Engineer: An arginine stands out on this target, lying beside two glutamates at the edge of a hydrophobic patch. The target is the plant O-methyltransferase dimerisation domain-containing protein from Saxophila tyrrhenica, possibly just one domain of it, and the binder is a 91-residue minibinder.

The target sequence is: MPSVLVNSLNELARQPPQSEKEKKEVYDAALRLAWSLESQQDTAQRLYHGHLPLATAQTGIDLGLFDILSKHSGDAFSIDDLAAKTGAEPELLSRLLGFYAAQQMVLQTPQGTFTASPITHNLSQPGTAAGIKH

The starting binder is: MTPAEKVEVLKKKSAGNRLVRNLLDYVLSAVEGSDPDSPEYDSLAQIVNILQYAIEKGTPQGKRVLRKIVEVHSEFMGDPDQAELDAIERN

Structure prediction before any mutation:
Amino acid sequence: MPSVLVNSLNELARQPPQSEKEKKEVYDAALRLAWSLESQQDTAQRLYHGHLPLATAQTGIDLGLFDILSKHSGDAFSIDDLAAKTGAEPELLSRLLGFYAAQQMVLQTPQGTFTASPITHNLSQPGTAAGIKH
Amino acid sequence: MTPAEKVEVLKKKSAGNRLVRNLLDYVLSAVEGSDPDSPEYDSLAQIVNILQYAIEKGTPQGKRVLRKIVEVHSEFMGDPDQAELDAIERN
Repeated sequence: MPSVLVNSLNELARQPPQSEKEKKEVYDAALRLAWSLESQQDTAQRLYHGHLPLATAQTGIDLGLFDILSKHSGDAFSIDDLAAKTGAEPELLSRLLGFYAAQQMVLQTPQGTFTASPITHNLSQPGTAAGIKH
Repeated sequence: MTPAEKVEVLKKKSAGNRLVRNLLDYVLSAVEGSDPDSPEYDSLAQIVNILQYAIEKGTPQGKRVLRKIVEVHSEFMGDPDQAELDAIERN
């Protein structure tokens, strides 16, 4: 029943387990599943196309964007709010945020504002930020 | 406009910079090889939107973002060119 399975996976992604142990167990199982299903094109995408997300992530780190969202977790910010806080041009920031939302690096609300995701918090960590800036 | 159509327009506007053209050729190929219903296509479409702003508006911030993306891509392809990278921000 592929459609039922797909719906269950999407629901789990929307509402993941809360304990760190269960998150790791589910994450590891999901990776094994994804790898067992991976096509030749999926392998190429995973191994060869990661440098563009890296470059755009470096931009957001330089702007302090992920730090702002992470420190105010639970708050939603408009593009104008974030532009004022980062000094970024609003239209450029809007397009960057569109990419970050597509990558789950931030979350976009139905109102068109933005809030932290788990990936936002990871990207705000000093060790992760330093490694990405290479 | 589709992401591929946007890239074709940007390629015409970027004829004077080899590294920018190389990036745009790569992105076009990636877009055309991706399933339009996939998350990968969505991500590529957003990168195209970033590139569109950076190339068409030509603001200093936009050019810095363009330079960063081109720099990372040129290193990935093993074909860096400092003069072409520096030229991105001068235009």

How do they meet?

Analyst: Every structure and binding outcome I describe is a computed prediction, and none is an experimental measurement. That arginine is the target's Arg95. The binder's third helix lies against it and the nearby Leu92, Leu96 and Phe99. The fourth helix runs across the target from Glu89 to Tyr48, and the second reaches the target's Tyr48, His49 and His51.

Engineer: What does K68R do in the fourth helix?

Analyst: It leaves predicted binding about the same. The binder's Lys68 lies against the target's Gln58 and hydrogen bonds to it. Arginine bonds to that residue's backbone and to target Thr59, touches Ala55 and forms a salt bridge with Asp62. The cost of desolvating and ordering these polar groups may cancel their benefit. Lys68 stays.

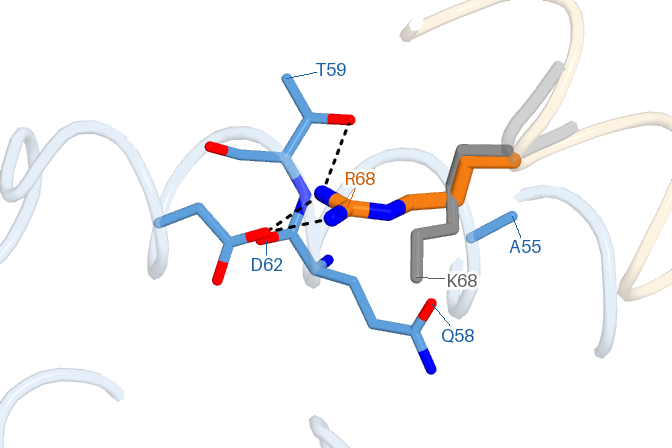
K68R is shown with the old side chain in gray, the new one in orange, and target Ala55, Gln58, Thr59 and Asp62 in blue. Each close-up shows one of several predicted models, with close polar atoms joined by dashes; the text counts only contacts that most of the models share.

Engineer: And V72G, one turn along?

Analyst: No real change in binding is predicted. Binder Val72 rests on the target's His51 and Ala55, whereas glycine only grazes His51. That suggests the valine's packing contributes little, though the working design keeps it.

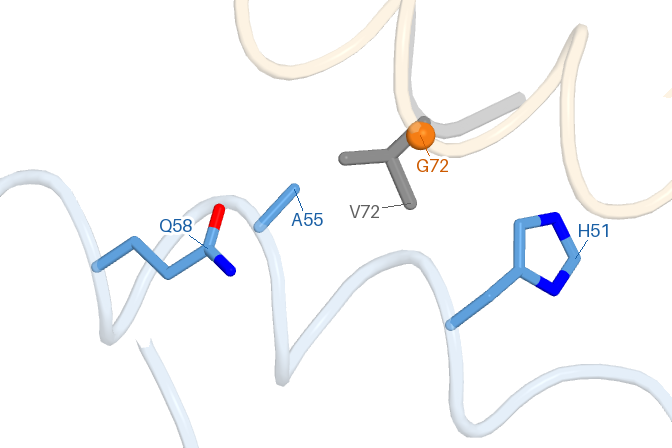
V72G is shown with target His51, Ala55 and Gln58.

Engineer: How does I50Q fare in the third helix?

Analyst: It is predicted to impair binding severely. Binder Ile50 nestles against the target's Arg95, Leu96 and Phe99. Glutamine gains a hydrogen bond to target Thr56 but loses Phe99. The binder's Gln52 also loses its bond to Arg95, although binder Asn49 now leans on that arginine. Burying an amide in a hydrophobic patch probably costs more than the new bond repays, so Ile50 remains.

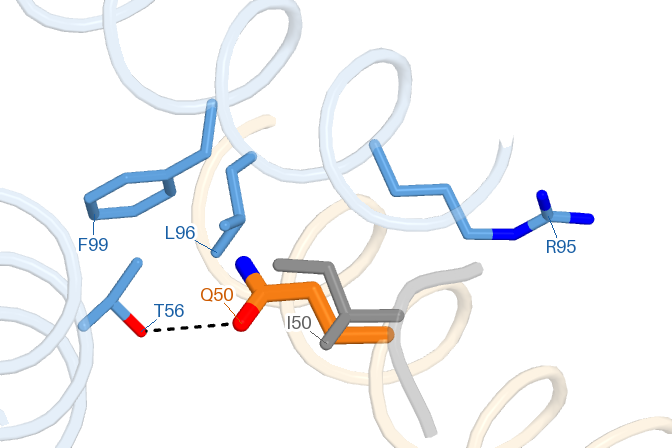
I50Q appears among target Thr56, Arg95, Leu96 and Phe99.

Engineer: What about A30L in the second helix?

Analyst: Predicted binding holds level. Binder Ala30 hardly reaches the target's His49, while leucine settles against it, and binder Ser43 picks up contact with target Phe99. The added contact brings no evident advantage, and the substitution is not carried forward.

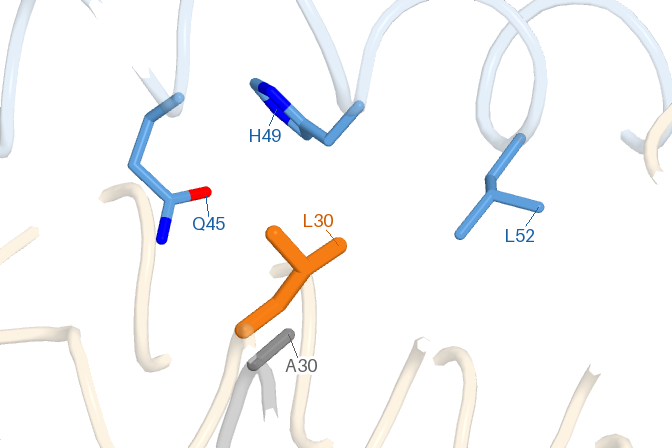
A30L is drawn beside target Gln45, His49 and Leu52.

Engineer: Back at binder position 72, what happens with V72T?

Analyst: This variant is expected to bind much like the working design. Threonine has valine's branched shape and sits on the same target residues, His51 and Ala55. Together with the glycine variant, it suggests a position that tolerates both lost bulk and added polarity. Valine is retained.

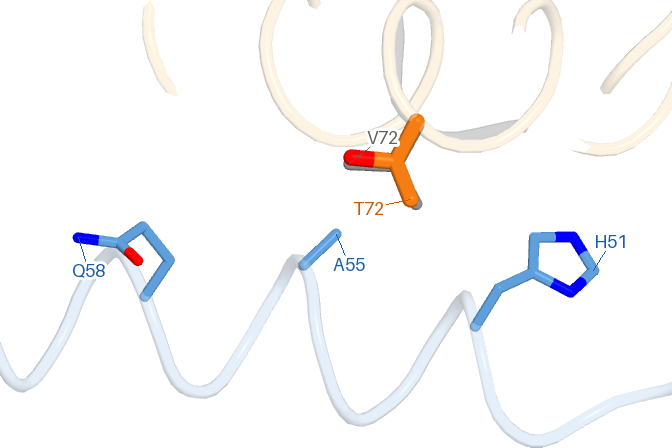
V72T is shown next to target His51, Ala55 and Gln58.

Engineer: What follows from G62I, early in the fourth helix?

Analyst: That substitution is predicted to impair binding greatly. Binder Gly62 just brushes the target's Glu89 and Leu92. With isoleucine, the complex has no reliable modelled arrangement, so there are no new contacts to interpret. My inference is that a bulky, branched side chain cannot fit where the helix approaches the target. The working design keeps glycine.

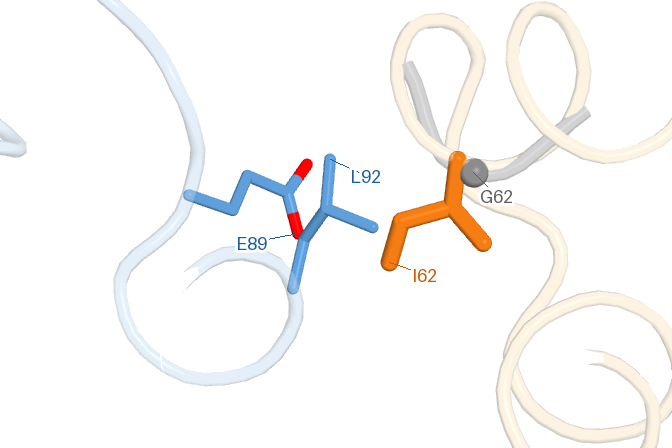
G62I is shown with target Glu89 and Leu92.

Engineer: How about Y26H in the second helix?

Analyst: It is predicted to improve binding, and this variant becomes the working design. Binder Tyr26 hydrogen bonds to the target's Tyr48 backbone and to His49, while lying against His49 and His51. Histidine preserves all of that, and elsewhere binder Ser43 gains packing against target Gln103. A smaller, more polar ring may suit this histidine-lined surface, but the nearly identical contacts don't establish the reason.

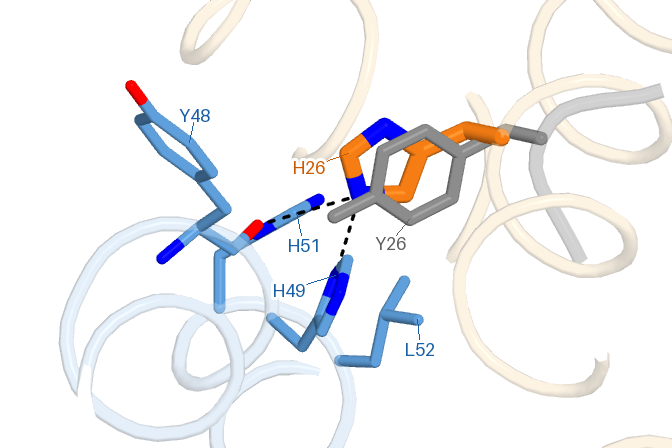
Y26H appears with target Tyr48, His49, His51 and Leu52.

Engineer: What does Y53K do, near the target's glutamates?

Analyst: The prediction is that it impairs binding sharply. Tyr53, on the binder's third helix, hydrogen bonds to target Glu89 and lies across Glu91, Leu92 and Arg95. Lysine still touches the latter residues and forms a salt bridge with Glu91, but the Glu89 bond disappears. Among other shifts, binder Gln52 loses its bond to target Arg95, and binder Gln61 its bond to the target's Gly87 backbone. A flexible cation is probably a poor replacement for a broad ring, especially beside an arginine. Tyr53 stays.

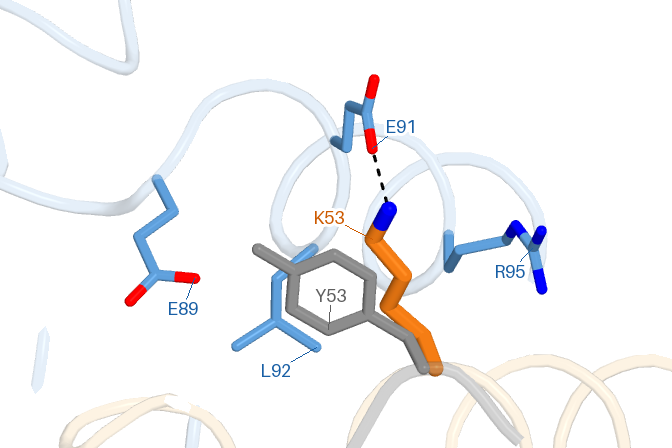
Y53K is drawn with target Glu89, Glu91, Leu92 and Arg95.

Engineer: And I47L, on the same helix?

Analyst: Leucine is predicted to improve binding, so it joins His26 in the working design. Both isoleucine and leucine at this binder position press against the target's Leu52 and Phe99, so the contact partners alone don't explain the gain. Moving the branch farther from the backbone may fit this hydrophobic surface better, and leucine generally favors a helix more.

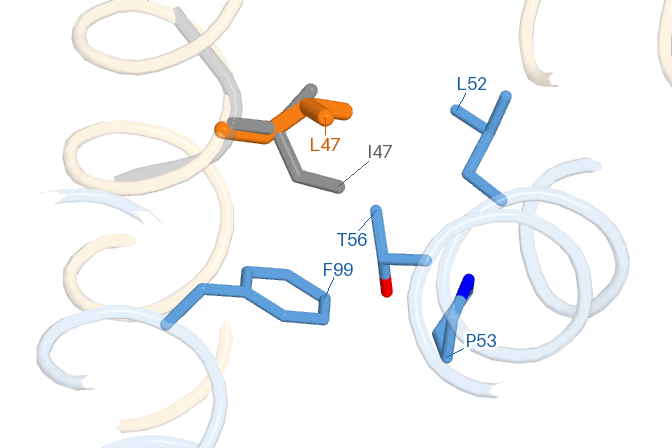
I47L is shown among target Leu52, Pro53, Thr56 and Phe99.

Engineer: What about S34N, in the loop after the second helix?

Analyst: It makes little difference to predicted binding. Binder Ser34 hydrogen bonds to the target's Gln45, which asparagine only skims. Water may readily replace such a bond, making it cheap to lose. Serine is kept.

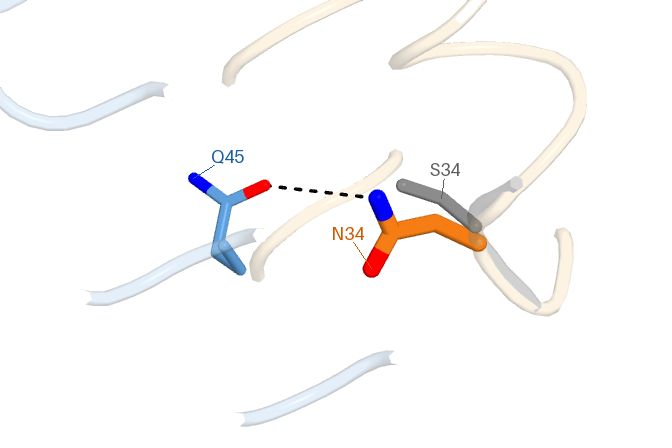
S34N is shown beside target Gln45.

Engineer: How does Q52E fare opposite the arginine?

Analyst: Binding is predicted to be essentially unchanged. Gln52, on the binder's third helix, hydrogen bonds to target Arg95, and glutamate turns that into a salt bridge. The attraction may be offset by the cost of stripping water from a charged group. The working design continues with Gln52.

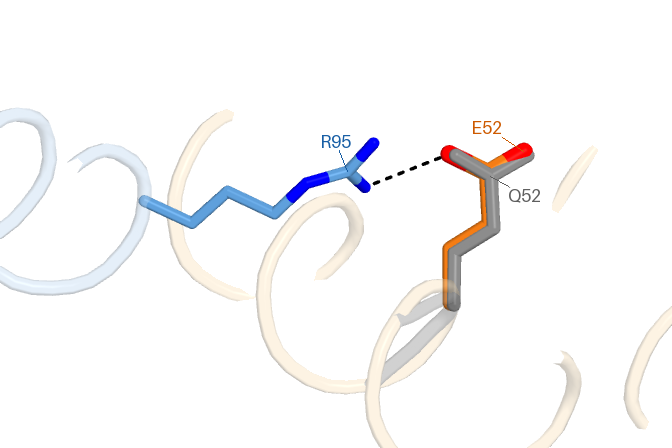
Q52E appears with target Arg95.

Engineer: Returning to the loop, what does S34T do?

Analyst: The predicted effect on binding is neutral. Threonine gives up serine's hydrogen bond to target Gln45 and makes only glancing contact with it and Gln41, while the backbone of binder Gly33 gains a bond to Gln41. As with asparagine, the serine's bond looks dispensable, but the substitution is not adopted.

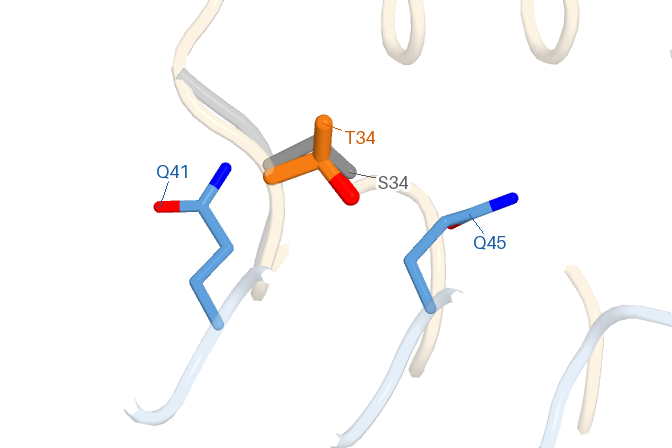
S34T is drawn near target Gln41 and Gln45.

Engineer: What happens with L44Y in the third helix?

Analyst: Modelled binding stays about where it is. Binder Leu44 scarcely meets the target's Gln45, whereas tyrosine hydrogen bonds to it and lies against both Gln45 and His49. Meanwhile, binder Ile69 loses contact with target Ala55 and Thr56, so a local gain may be balanced by a loss elsewhere. Leu44 remains.

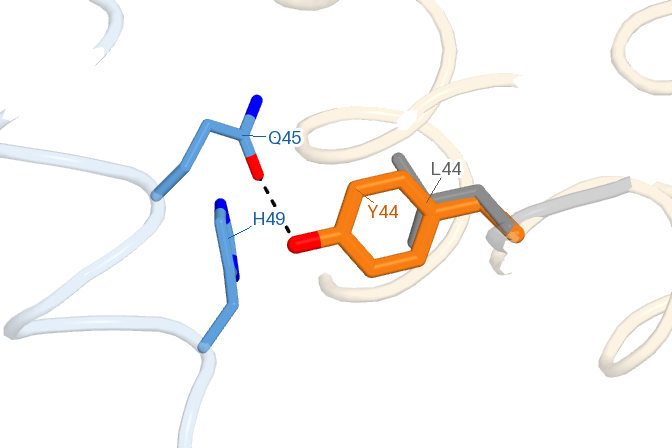
L44Y is shown with target Gln45 and His49.

Engineer: What does A30L do now that the binder carries His26 and Leu47?

Analyst: It is again predicted to leave binding much as it is. Here binder Ala30 already touches target His49 and bonds through its backbone to Gln45. Leucine keeps both and reaches target Tyr48, and binder Leu44 gains contact with His49. However, binder His26 loses its bond and packing with His49, and binder Glu40 comes away from Gln45. This looks like an even trade, and alanine stays.

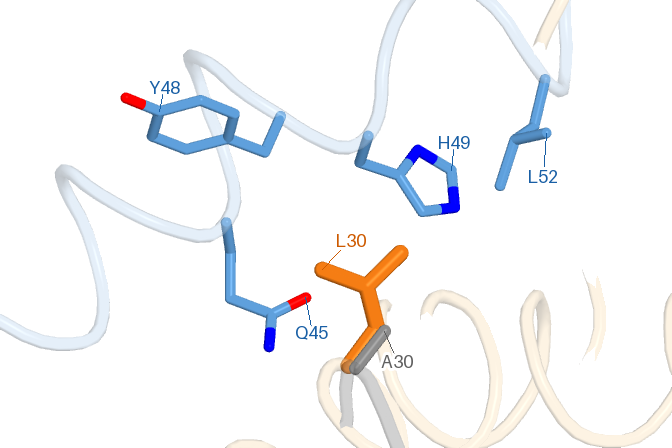
A30L appears beside target Gln45, Tyr48, His49 and Leu52.

Engineer: And I50Q on this working design?

Analyst: Here too it is predicted to impair binding heavily. Glutamine keeps isoleucine's contact with target Arg95 and Leu96 but loses Phe99, this time with no new hydrogen bond. Binder Gln52 again lets go of Arg95, and binder Ile69 loses target Thr56. The same outcome in both backgrounds supports a need for hydrophobic packing here, and Ile50 is retained.

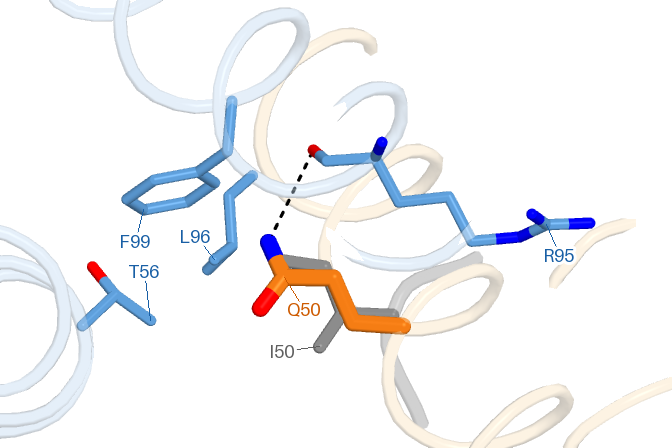
I50Q is drawn with target Thr56, Arg95, Leu96 and Phe99.

Engineer: How about Q46N, a turn earlier?

Analyst: No appreciable shift in binding is expected. Binder Gln46 lies over the target's Gly98 and Phe99, and the shorter asparagine does too. The extra length seems unnecessary for that contact, though the working design keeps glutamine.

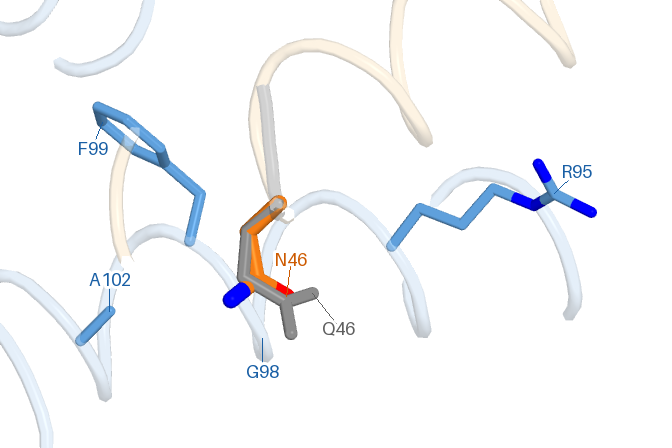
Q46N is shown with target Arg95, Gly98, Phe99 and Ala102.

Engineer: What does F76T do in the fourth helix?

Analyst: This variant is predicted to bind about as well as the working design. Binder Phe76 rests on the target's Tyr48 and His51, while threonine reaches only His51. The ring's contact with Tyr48 apparently adds little. Phe76 stays.

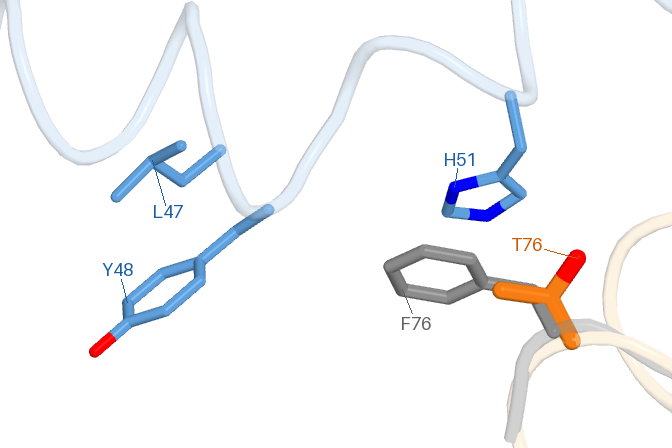
F76T appears near target Leu47, Tyr48 and His51.

Engineer: Which design comes out best overall?

Analyst: The one carrying Y26H+I47L. Together these substitutions are predicted to improve binding greatly over the start, and the interface is modelled with confidence.

Its sequence is: MTPAEKVEVLKKKSAGNRLVRNLLDHVLSAVEGSDPDSPEYDSLAQLVNILQYAIEKGTPQGKRVLRKIVEVHSEFMGDPDQAELDAIERN

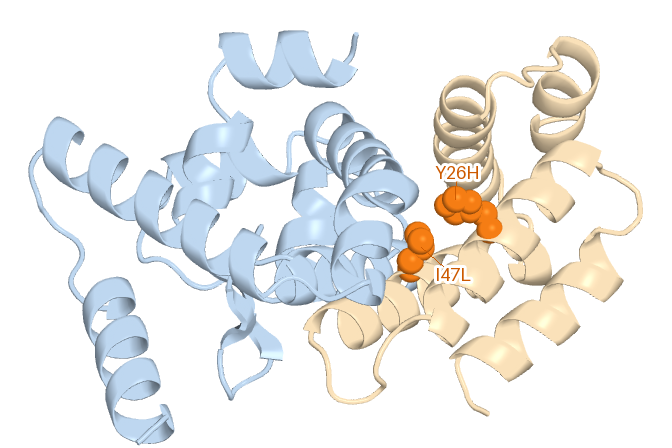
The whole final complex is shown with the target in pale blue, the binder in pale orange, and the Y26H+I47L side chains as orange spheres.

Engineer: So what does this target want from a binder?

Analyst: The predictions favor a hydrophobic center on the binder's third helix, with leucine at 47 against target Leu52 and Phe99, and isoleucine at 50 against target Arg95, Leu96 and Phe99. Beside these, they favor tyrosine at 53, whose ring covers target Leu92 and Arg95 while it bonds to Glu89. At binder position 26, histidine is preferred to tyrosine for meeting the target's Tyr48 backbone, His49 and His51. Position 62 appears to need the room that glycine leaves.

They argue against a polar amide at binder position 50, lysine at 53 and a bulky branch at 62. Binder positions 30, 34, 44, 46, 52, 68, 72 and 76 tolerate the substitutions tried, but added salt bridges, hydrogen bonds or packing among them bring no predicted gain. What the predictions favor is keeping the central chemistry intact and refining the shape of side chains that already meet the target.